Biochemist: A methionine sits on a strand of our target, an EthD domain-containing protein from Coleophoma, at a site that also includes phenylalanines from helices. The binder is a nanobody, numbered sequentially along its chain.

The target is: MGVQMVVTIWRKDGMSREEFIDYWTKIHAPKLMNSVPALKKYVTKYTQHPLKSVETTSSEEPDGVAVFTADSKEDLDMVFQSKEFFEHVAPDNENYVKEMKTIILSDDEMVTVYERDPK

The starting binder is: QVQLQESGGGLVQAGGSLRLSCAASGHTSSIQIMGWFRQAPGKEREFVGAIGLIIRSISYADSVKDRFTISRDNAKNTVYLEMNNLKPEDTAVYYCAARRLWSPKYGEEEKYDYWGQGTQVTVSS

This is the structural model for those sequences.
Amino acid sequence: MGVQMVVTIWRKDGMSREEFIDYWTKIHAPKLMNSVPALKKYVTKYTQHPLKSVETTSSEEPDGVAVFTADSKEDLDMVFQSKEFFEHVAPDNENYVKEMKTIILSDDEMVTVYERDPK
Amino acid sequence: QVQLQESGGGLVQAGGSLRLSCAASGHTSSIQIMGWFRQAPGKEREFVGAIGLIIRSISYADSVKDRFTISRDNAKNTVYLEMNNLKPEDTAVYYCAARRLWSPKYGEEEKYDYWGQGTQVTVSS
């Protein structure tokens, strides 16, 4: 129940995929976790998905996907529209990001096609 | 399919102020950045400033940095350009533009996917 913010990321030109994953997981994500107090209050799950198995010979292929789960769009805004995010985290994106695409998925618009019964 | 509609252009005396609005409609949830460009007669279109809609971020051209302010109204899908201390050299057609992909340089005209028709701003001396 809630929303997911799905961020698809293409790495900065001149950066290898390995360098991107290293920066993203070891520098950027800790900066976000440590600089934005609202994150732990409003985001219920944050995962990073390095796309190591995706072919890297084309700049059209993404390098990573981040997923933020929250109860509402308003809760995501408390994090990503915050002063702390603007001052400390957003400027860091230029160190490792060429382009990003963000979509927000809502459970209210979800159509379940199949789901195995829980144990 | 995003439509952008500018408003608020007009004639103003040097030293005056003007506020432009850009209302976005259609599939607006895909927009990452909205901003403003301008084109004076006989000149190339140039970046004025832009704001990030999903993550908070703002960028301005150096020539307007201390005089212009970009803001947004989330409830109305509207971005504003407040222009203060206007000069005759600010005379131009002002275009609202929007893009689906975020990247560090907001002034790269070729990366904007959607454009308004423009609104005329004329600053008299």
């Amino acid at each position: 129940m809630g929303v997911q913010m799905v961020v698809t990321i293409w790495r900065k030109d001149g950066m290898s995929r390995e360098e991107f994953i290293d920066y993203w997981t070891k520098i950027h994500a800790p900066k976000l976790m440590n600089s934005v107090p609202a994150l732990k209050k409003y985001v219920t799950k944050y995962t990073q998905h390095p796309l190591k198995s995706v072919e890297t010979t084309s700049s059209e292929e993404p390098d990573g996907v981040a997923v933020f789960t929250a109860d509402s769009k308003e809760d995501l805004d408390m994090v990503f529209q915050s002063k702390e995010f603007f001052e400390h985290v957003a400027p860091d994106n230029e160190n490792y990001v060429k382009e990003m695409k963000t979509i927000i998925l809502s459970d209210d618009e979800m159509v379940t096609v199949y789901e195995r019964d829980p144990k | 399919q995003v439509q952008l509609q500018e408003s608020g252009g007009g004639l103003v005396q040097a030293g005056g102020s003007l506020r432009l609005s850009c209302a976005a409609s259609g599939h607006t949830s895909s927009i990452q950045i909205m901003g403003w460009f301008r084109q004076a007669p006989g000149k190339e279109r140039e970046f004025v400033g832009a704001i990030g809609l999903i993550i908070r971020s703002i960028s301005y051209a150096d020539s307007v940095k201390d005089r212009f302010t970009i803001s947004r109204d989330n409830a109305k899908n509207t971005v504003y350009l407040e222009m203060n201390n206007l000069k005759p050299e600010d005379t131009a057609v002002y275009y609202c533009a929007a893009r689906r992909l975020w990247s560090p340089k907001y002034g790269e005209e070729e990366k904007y996917d959607y454009w308004g028709q423009g609104t005329q701003v004329t600053v008299s001396s």

How do they meet?

Structural biologist: All structures and binding verdicts here are computed, not measured. The binder's CDR2 loop lies against target Phe80, Gln81, Phe85 and Phe86, while CDR1 and CDR3 meet the strand carrying that methionine, Met100. Each mutant is compared with its parent, the best binder so far.

Biochemist: Do arginine in place of Gln32 and proline in place of Ile54 improve binding?

Structural biologist: No, predicted binding is far worse. In the parent, CDR1's Gln32 hydrogen-bonds to target Thr102, and the backbone of CDR2's Ile54 to target Gln81. The mutant has no reliable placement. Arginine may fit poorly, or proline may distort the loop.

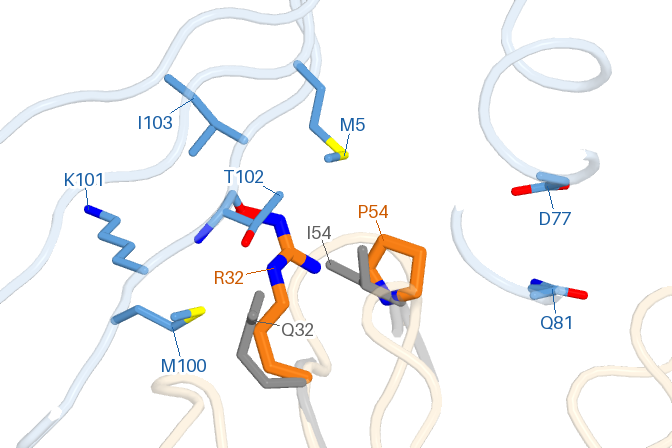
Arginine in place of Gln32 and proline in place of Ile54 near target Gln81 and Thr102, with old side chains gray, new ones orange and target residues blue. Here and below, any dashes link polar atoms that lie close in one sampled model; the text goes by what most predictions agree on, which may be fewer bonds.

Biochemist: Would methionine in place of Trp102 give me a better binder?

Structural biologist: No, a far worse one, by prediction. This CDR3 tryptophan rests against target Asn93, Val97 and Met100, and pairs backbones with Met100. Methionine yields no dependable pose, perhaps because a flexible chain cannot replace the broad ring.

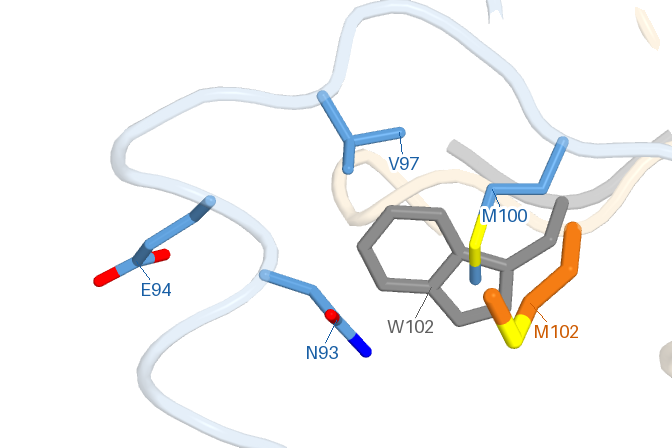
Methionine in place of Trp102, overlaid on the parent's pose near target Asn93, Val97 and Met100.

Biochemist: With threonine in place of Ser103, would the binder hold on more firmly?

Structural biologist: Yes, more firmly in the model, so threonine is carried forward. Either residue at this CDR3 position touches target Glu99. Binder Lys111 loses its salt bridge and Gln32 part of its contact, so the contacts don't explain the gain.

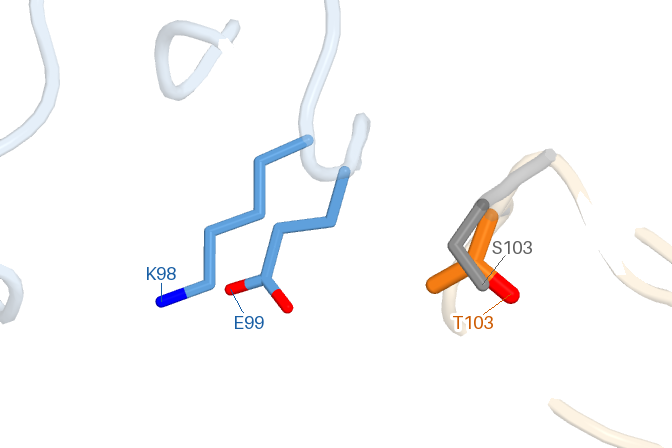
Threonine in place of Ser103, beside target Lys98 and Glu99.

Biochemist: Do serine in place of Gly52 and isoleucine in place of Thr103 weaken the binder?

Structural biologist: Yes, it is predicted to be much weaker. CDR2's Gly52 only grazes target Gln81, while binder Thr103 meets target Glu99. Either larger replacement might crowd its surroundings, but the mutant's placement is too uncertain to tell.

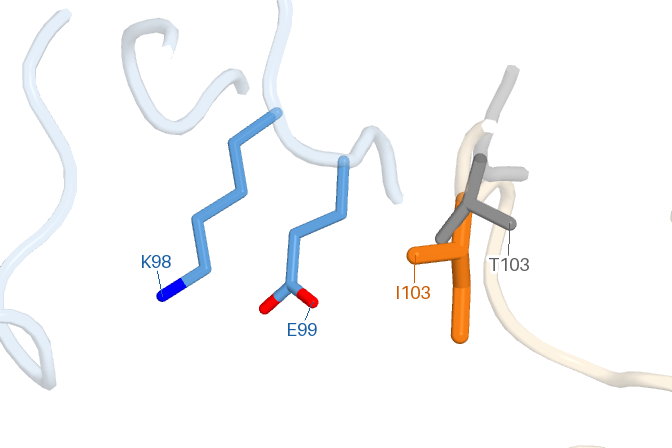
Isoleucine in place of Thr103, overlaid on the parent's pose beside target Lys98 and Glu99.

Biochemist: Does glutamate in place of Gln32 make it bind better?

Structural biologist: No, computed binding stays about the same. Glutamate keeps the hydrogen bond to target Thr102 and also bonds to that residue's backbone, but this is not enough to displace the parent.

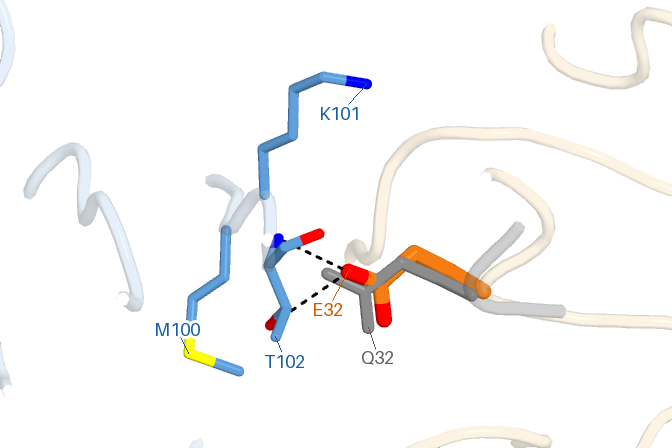
Glutamate in place of Gln32, near target Lys101 and Thr102.

Biochemist: Would ordering serine in place of Ile54 with isoleucine in place of Trp102 get me a better binder?

Structural biologist: No, expect a far worse one. Ile54 normally leans on target Thr102, and the tryptophan on target Asn93, Val97 and Met100. No convincing complex emerges, plausibly because both mutations remove nonpolar surface.

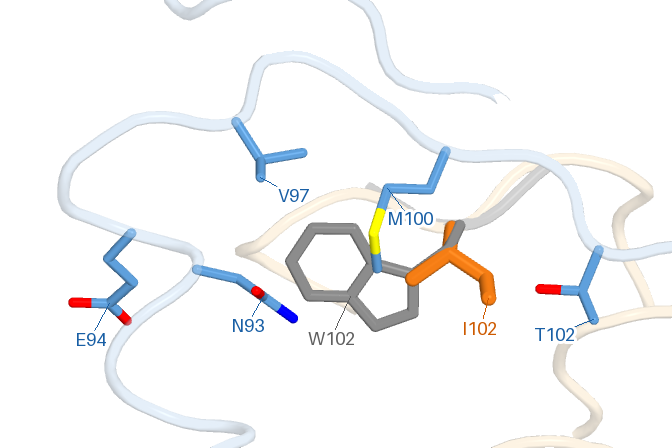
Isoleucine in place of Trp102, near target Asn93, Val97 and Met100.

Biochemist: Would glutamate in place of Gln32 plus methionine in place of Tyr106 hold more firmly?

Structural biologist: Yes, the predicted hold is firmer, and both join the parent. Glutamate again bonds to target Thr102's side chain and backbone. Binder Ile58 now reaches target Phe86, and binder Arg100 gains a backbone hydrogen bond to target Lys101. Since glutamate alone changes little, CDR3's Met106 seems to contribute, presumably indirectly, as neither it nor the tyrosine steadily touches the target.

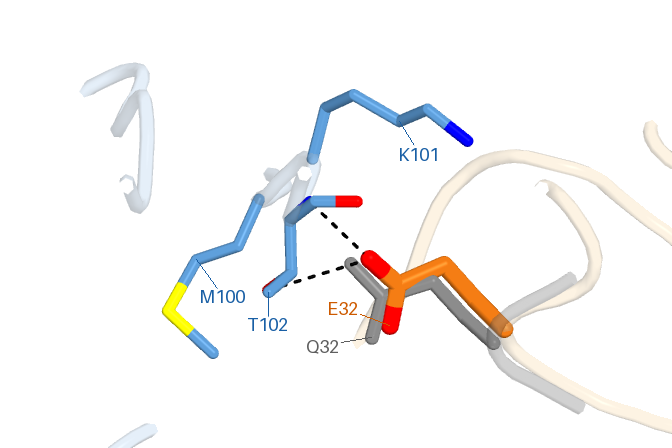
Glutamate in place of Gln32, alongside target Met100, Lys101 and Thr102.

Biochemist: Does leucine in place of Glu32 make a weaker binder?

Structural biologist: Yes, far weaker in the prediction. Leucine lies against target Lys101 and Thr102, but its side chain cannot hydrogen-bond. Binder Arg100's bond and some CDR2 packing also go, although binder Arg56 gains a bond. Packing seems a poor substitute for polar contact here.

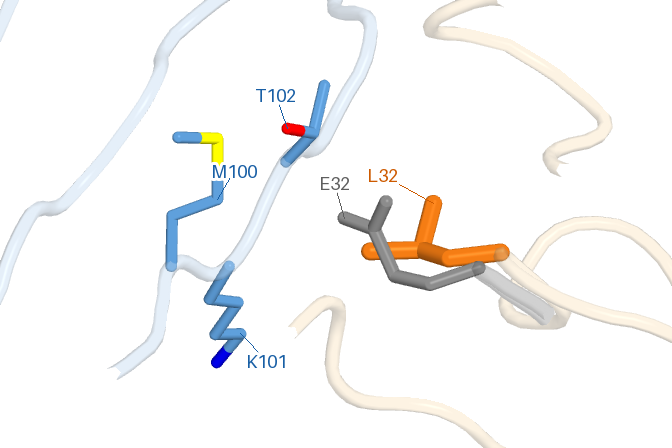
Leucine in place of Glu32, beside target Lys101 and Thr102.

Biochemist: Does binding improve with glutamine in place of Ile55 and tryptophan in place of Ile58?

Structural biologist: No, modelled binding is about level, and the parent stays. In CDR2, glutamine keeps contact with target Phe85 but trades Phe80 for a hydrogen bond to Asn93. Tryptophan covers target Phe86, as isoleucine does.

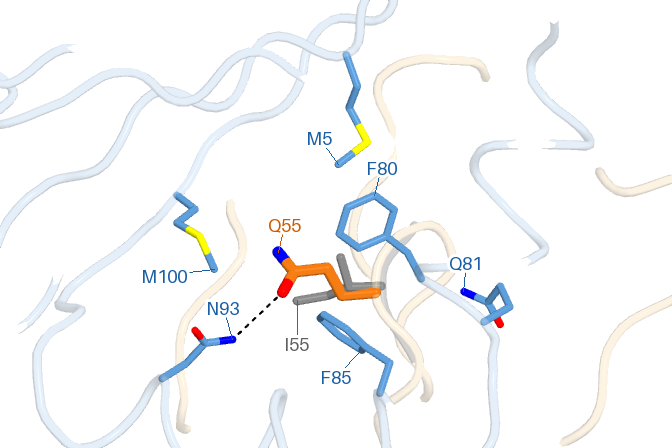
Glutamine in place of Ile55, near target Phe80, Phe85 and Asn93.

Biochemist: Would lysine in place of Glu32 be a better binder to order?

Structural biologist: No, it is predicted to be far worse, with no trustworthy pose. Lysine cannot accept hydrogen bonds from target Thr102 as glutamate can, and neighbouring target Lys101 may repel it.

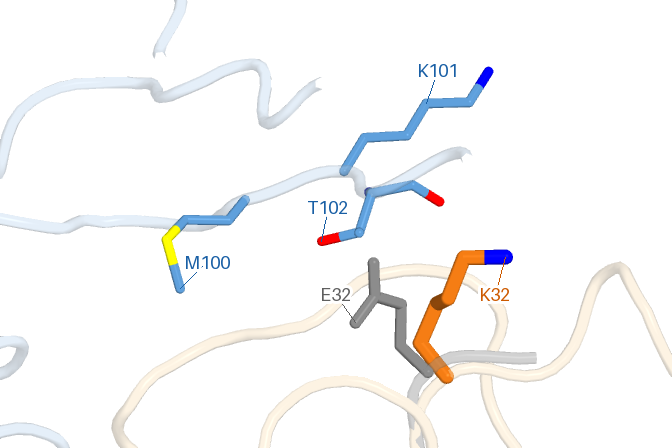
Lysine in place of Glu32, near target Lys101 and Thr102.

Biochemist: Would phenylalanine in place of Leu53 and glutamate in place of Pro104 tighten the hold?

Structural biologist: No, the computed hold is much looser. CDR2 position 53 keeps its backbone bond to target Gln81, though binder Ile55 swaps target Phe80 for Met5. In CDR3, proline rests on target Glu94, and glutamate brings a like charge close to it. Repulsion is plausible, but the mutations aren't separated.

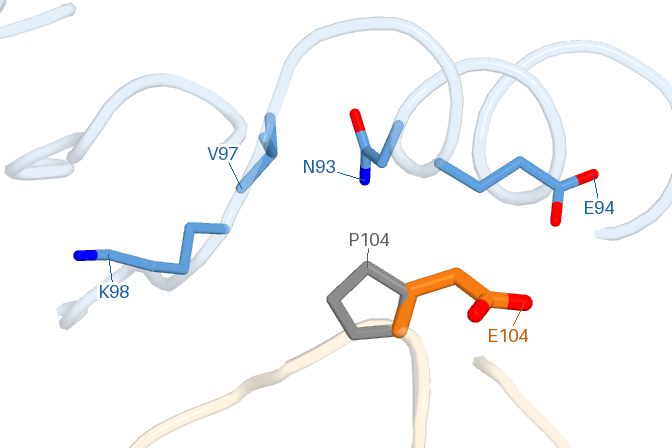
Glutamate in place of Pro104, near target Asn93 and Glu94.

Biochemist: Is the binder weaker with lysine in place of Ile55?

Structural biologist: Not weaker, just about equivalent in the model, so the parent stands. Lysine still lies against target Phe80 and Phe85, while reaching Met100 and hydrogen-bonding to Thr102. Its hydrocarbon stem probably stands in for isoleucine.

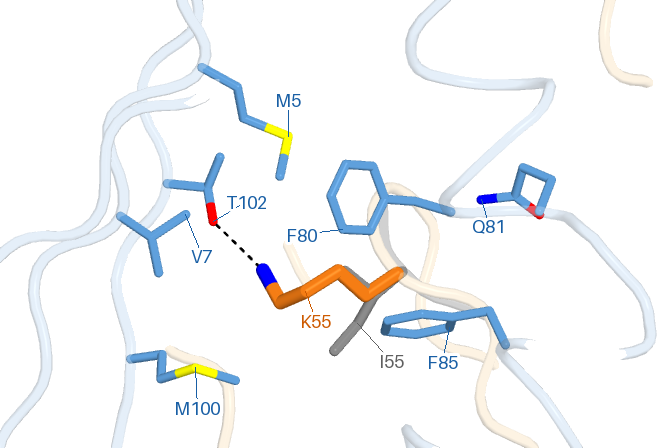
Lysine in place of Ile55, among target Phe80, Phe85, Met100 and Thr102.

Biochemist: Do methionine in place of Ile54 and lysine in place of Pro104 raise binding?

Structural biologist: No, predicted binding falls sharply. Methionine keeps isoleucine's contacts and adds target Ile104, lysine forms a salt bridge with target Glu94, and binder Lys111 regains its bridge. Binder Arg100 loses its bond, but the contacts hardly explain the fall. Both charges at binder position 104 appear in poor mutants, so proline's rigidity may matter.

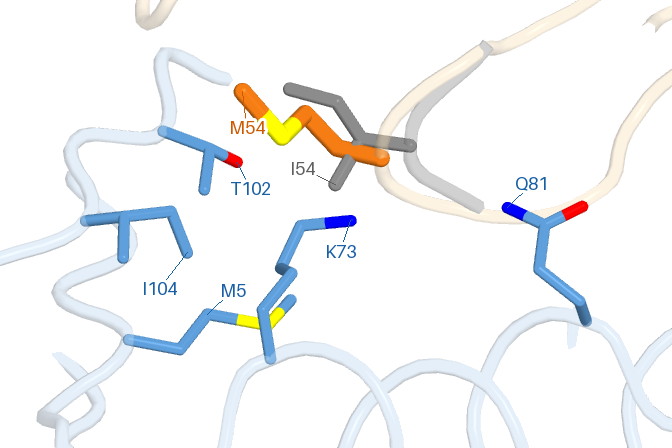
Methionine in place of Ile54, near target Gln81, Thr102 and Ile104.

Biochemist: Would valine in place of Ile54 and proline in place of Glu109 give me a better binder?

Structural biologist: Yes, a better one by prediction, and it becomes the parent. Valine preserves isoleucine's contacts, and CDR3 position 109 has no steady contact either way. Binder Arg99 gains a salt bridge with target Glu99, binder Thr103 leaves that glutamate to bond with target Lys98's backbone, and binder Glu32 meets target Lys101. Proline might settle the loop, though either mutation could be responsible.

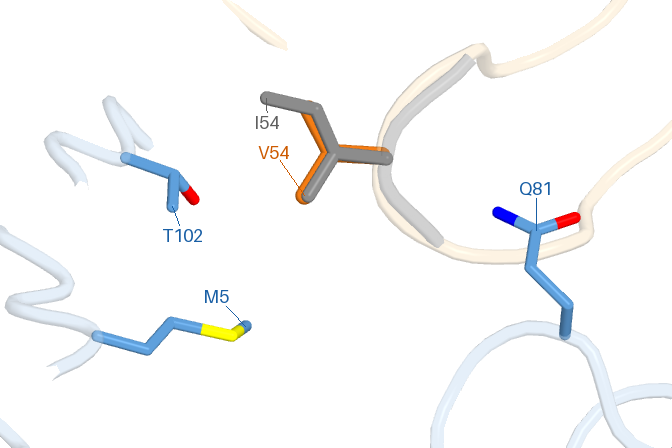
Valine in place of Ile54, near target Met5, Gln81 and Thr102.

Biochemist: With histidine in place of Val54 and tyrosine in place of Trp102, would it hold more firmly?

Structural biologist: No, about as firmly in the model, so neither is kept. Histidine makes valine's contacts. Tyrosine retains the packing and backbone bond with target Met100 but loses Asn93 and Val97, while binder Pro104 picks up Asn93. Another aromatic ring apparently can serve.

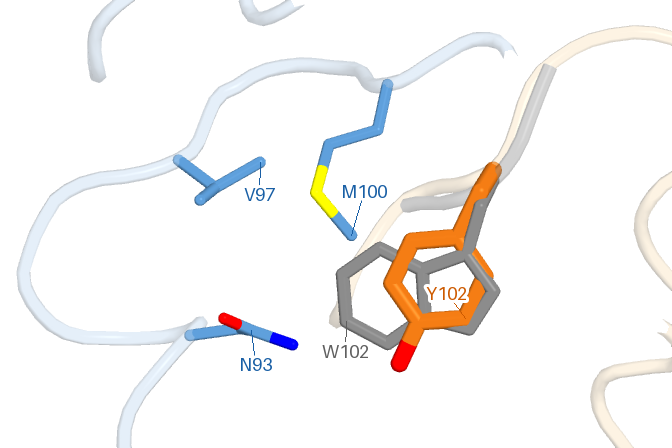
Tyrosine in place of Trp102, near target Asn93, Val97 and Met100.

Biochemist: Does tryptophan in place of Leu101 weaken it?

Structural biologist: Yes, it is expected to be weaker. This CDR3 side chain still touches target Glu99 and Lys101 and now reaches Trp10, but binder Arg99's salt bridge and Thr103's hydrogen bond disappear. The bulk may displace its neighbours.

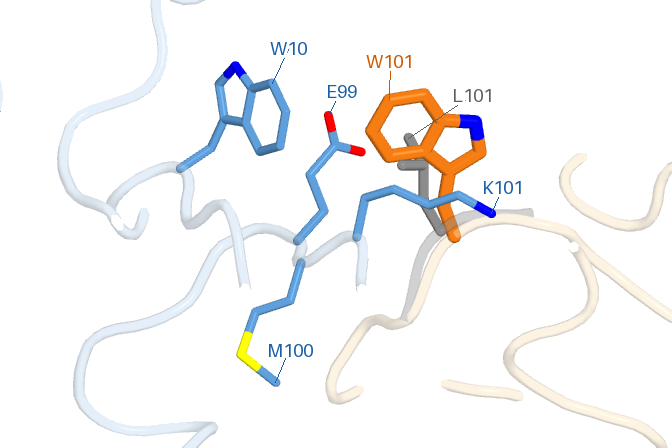
Tryptophan in place of Leu101, near target Trp10, Glu99 and Lys101.

Biochemist: Do tyrosine in place of Glu32 and glutamate in place of Leu101 help binding?

Structural biologist: No, computed binding is far worse, and the pose is unresolved. Tyrosine may not reproduce the bonds to target Thr102, and the new glutamate may repel target Glu99, where leucine normally rests.

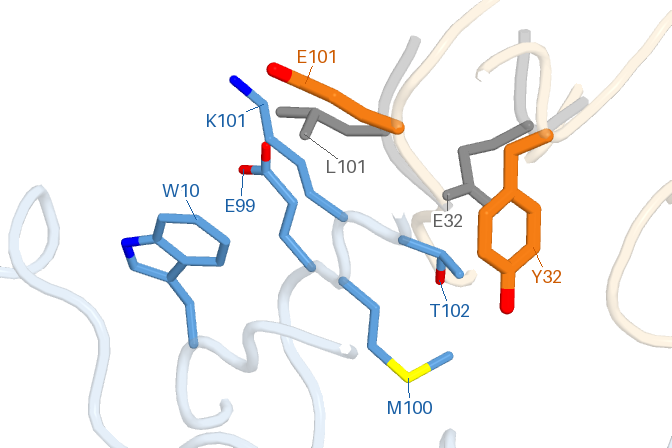
Tyrosine in place of Glu32 and glutamate in place of Leu101, near target Glu99, Lys101 and Thr102.

Biochemist: Which design comes out best overall?

Structural biologist: The binder carrying Glu32, Val54, Thr103, Met106 and Pro109. It is predicted to bind far better than the start, with a confidently modelled interface.

Its sequence is: QVQLQESGGGLVQAGGSLRLSCAASGHTSSIEIMGWFRQAPGKEREFVGAIGLVIRSISYADSVKDRFTISRDNAKNTVYLEMNNLKPEDTAVYYCAARRLWTPKMGEPEKYDYWGQGTQVTVSS

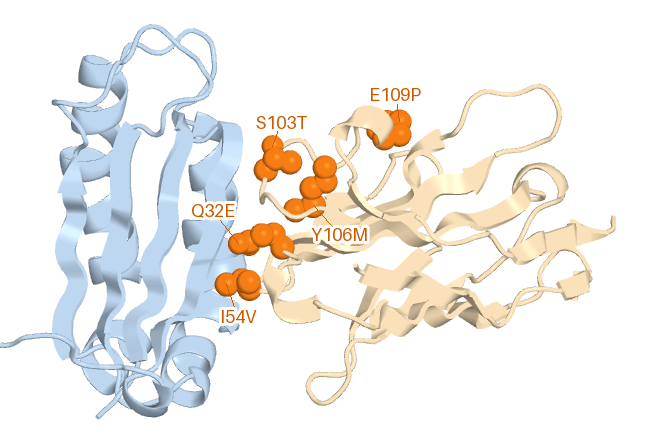
The whole final complex, with the target pale blue, the binder pale orange and side chains that differ from the start as orange spheres.

Biochemist: So what does this target want from a binder?

Structural biologist: Along the target's strand, the predictions favor glutamate or glutamine at binder position 32 to hydrogen-bond with target Thr102, and an aromatic ring at binder position 102 against target Met100. Around that ring they favor the binder's Arg99 for a salt bridge, Leu101 for moderate bulk, Thr103 for a hydrogen bond and Pro104 against target Glu94. Binder Met106 and Pro109 accompany gains without steady contact.

On the helical side, they favor CDR2 backbone bonds to target Phe80 and Gln81, with side chains at binder positions 55, 56 and 58 long enough to cover the phenylalanines. Positions 55 and 58 tolerate variety, and compact valine serves at 54.

They disfavor leucine or lysine at binder position 32, a nonaromatic residue at 102 and tryptophan at 101. Replacing binder Pro104 with either charge also looks risky, though that evidence comes only from paired mutations.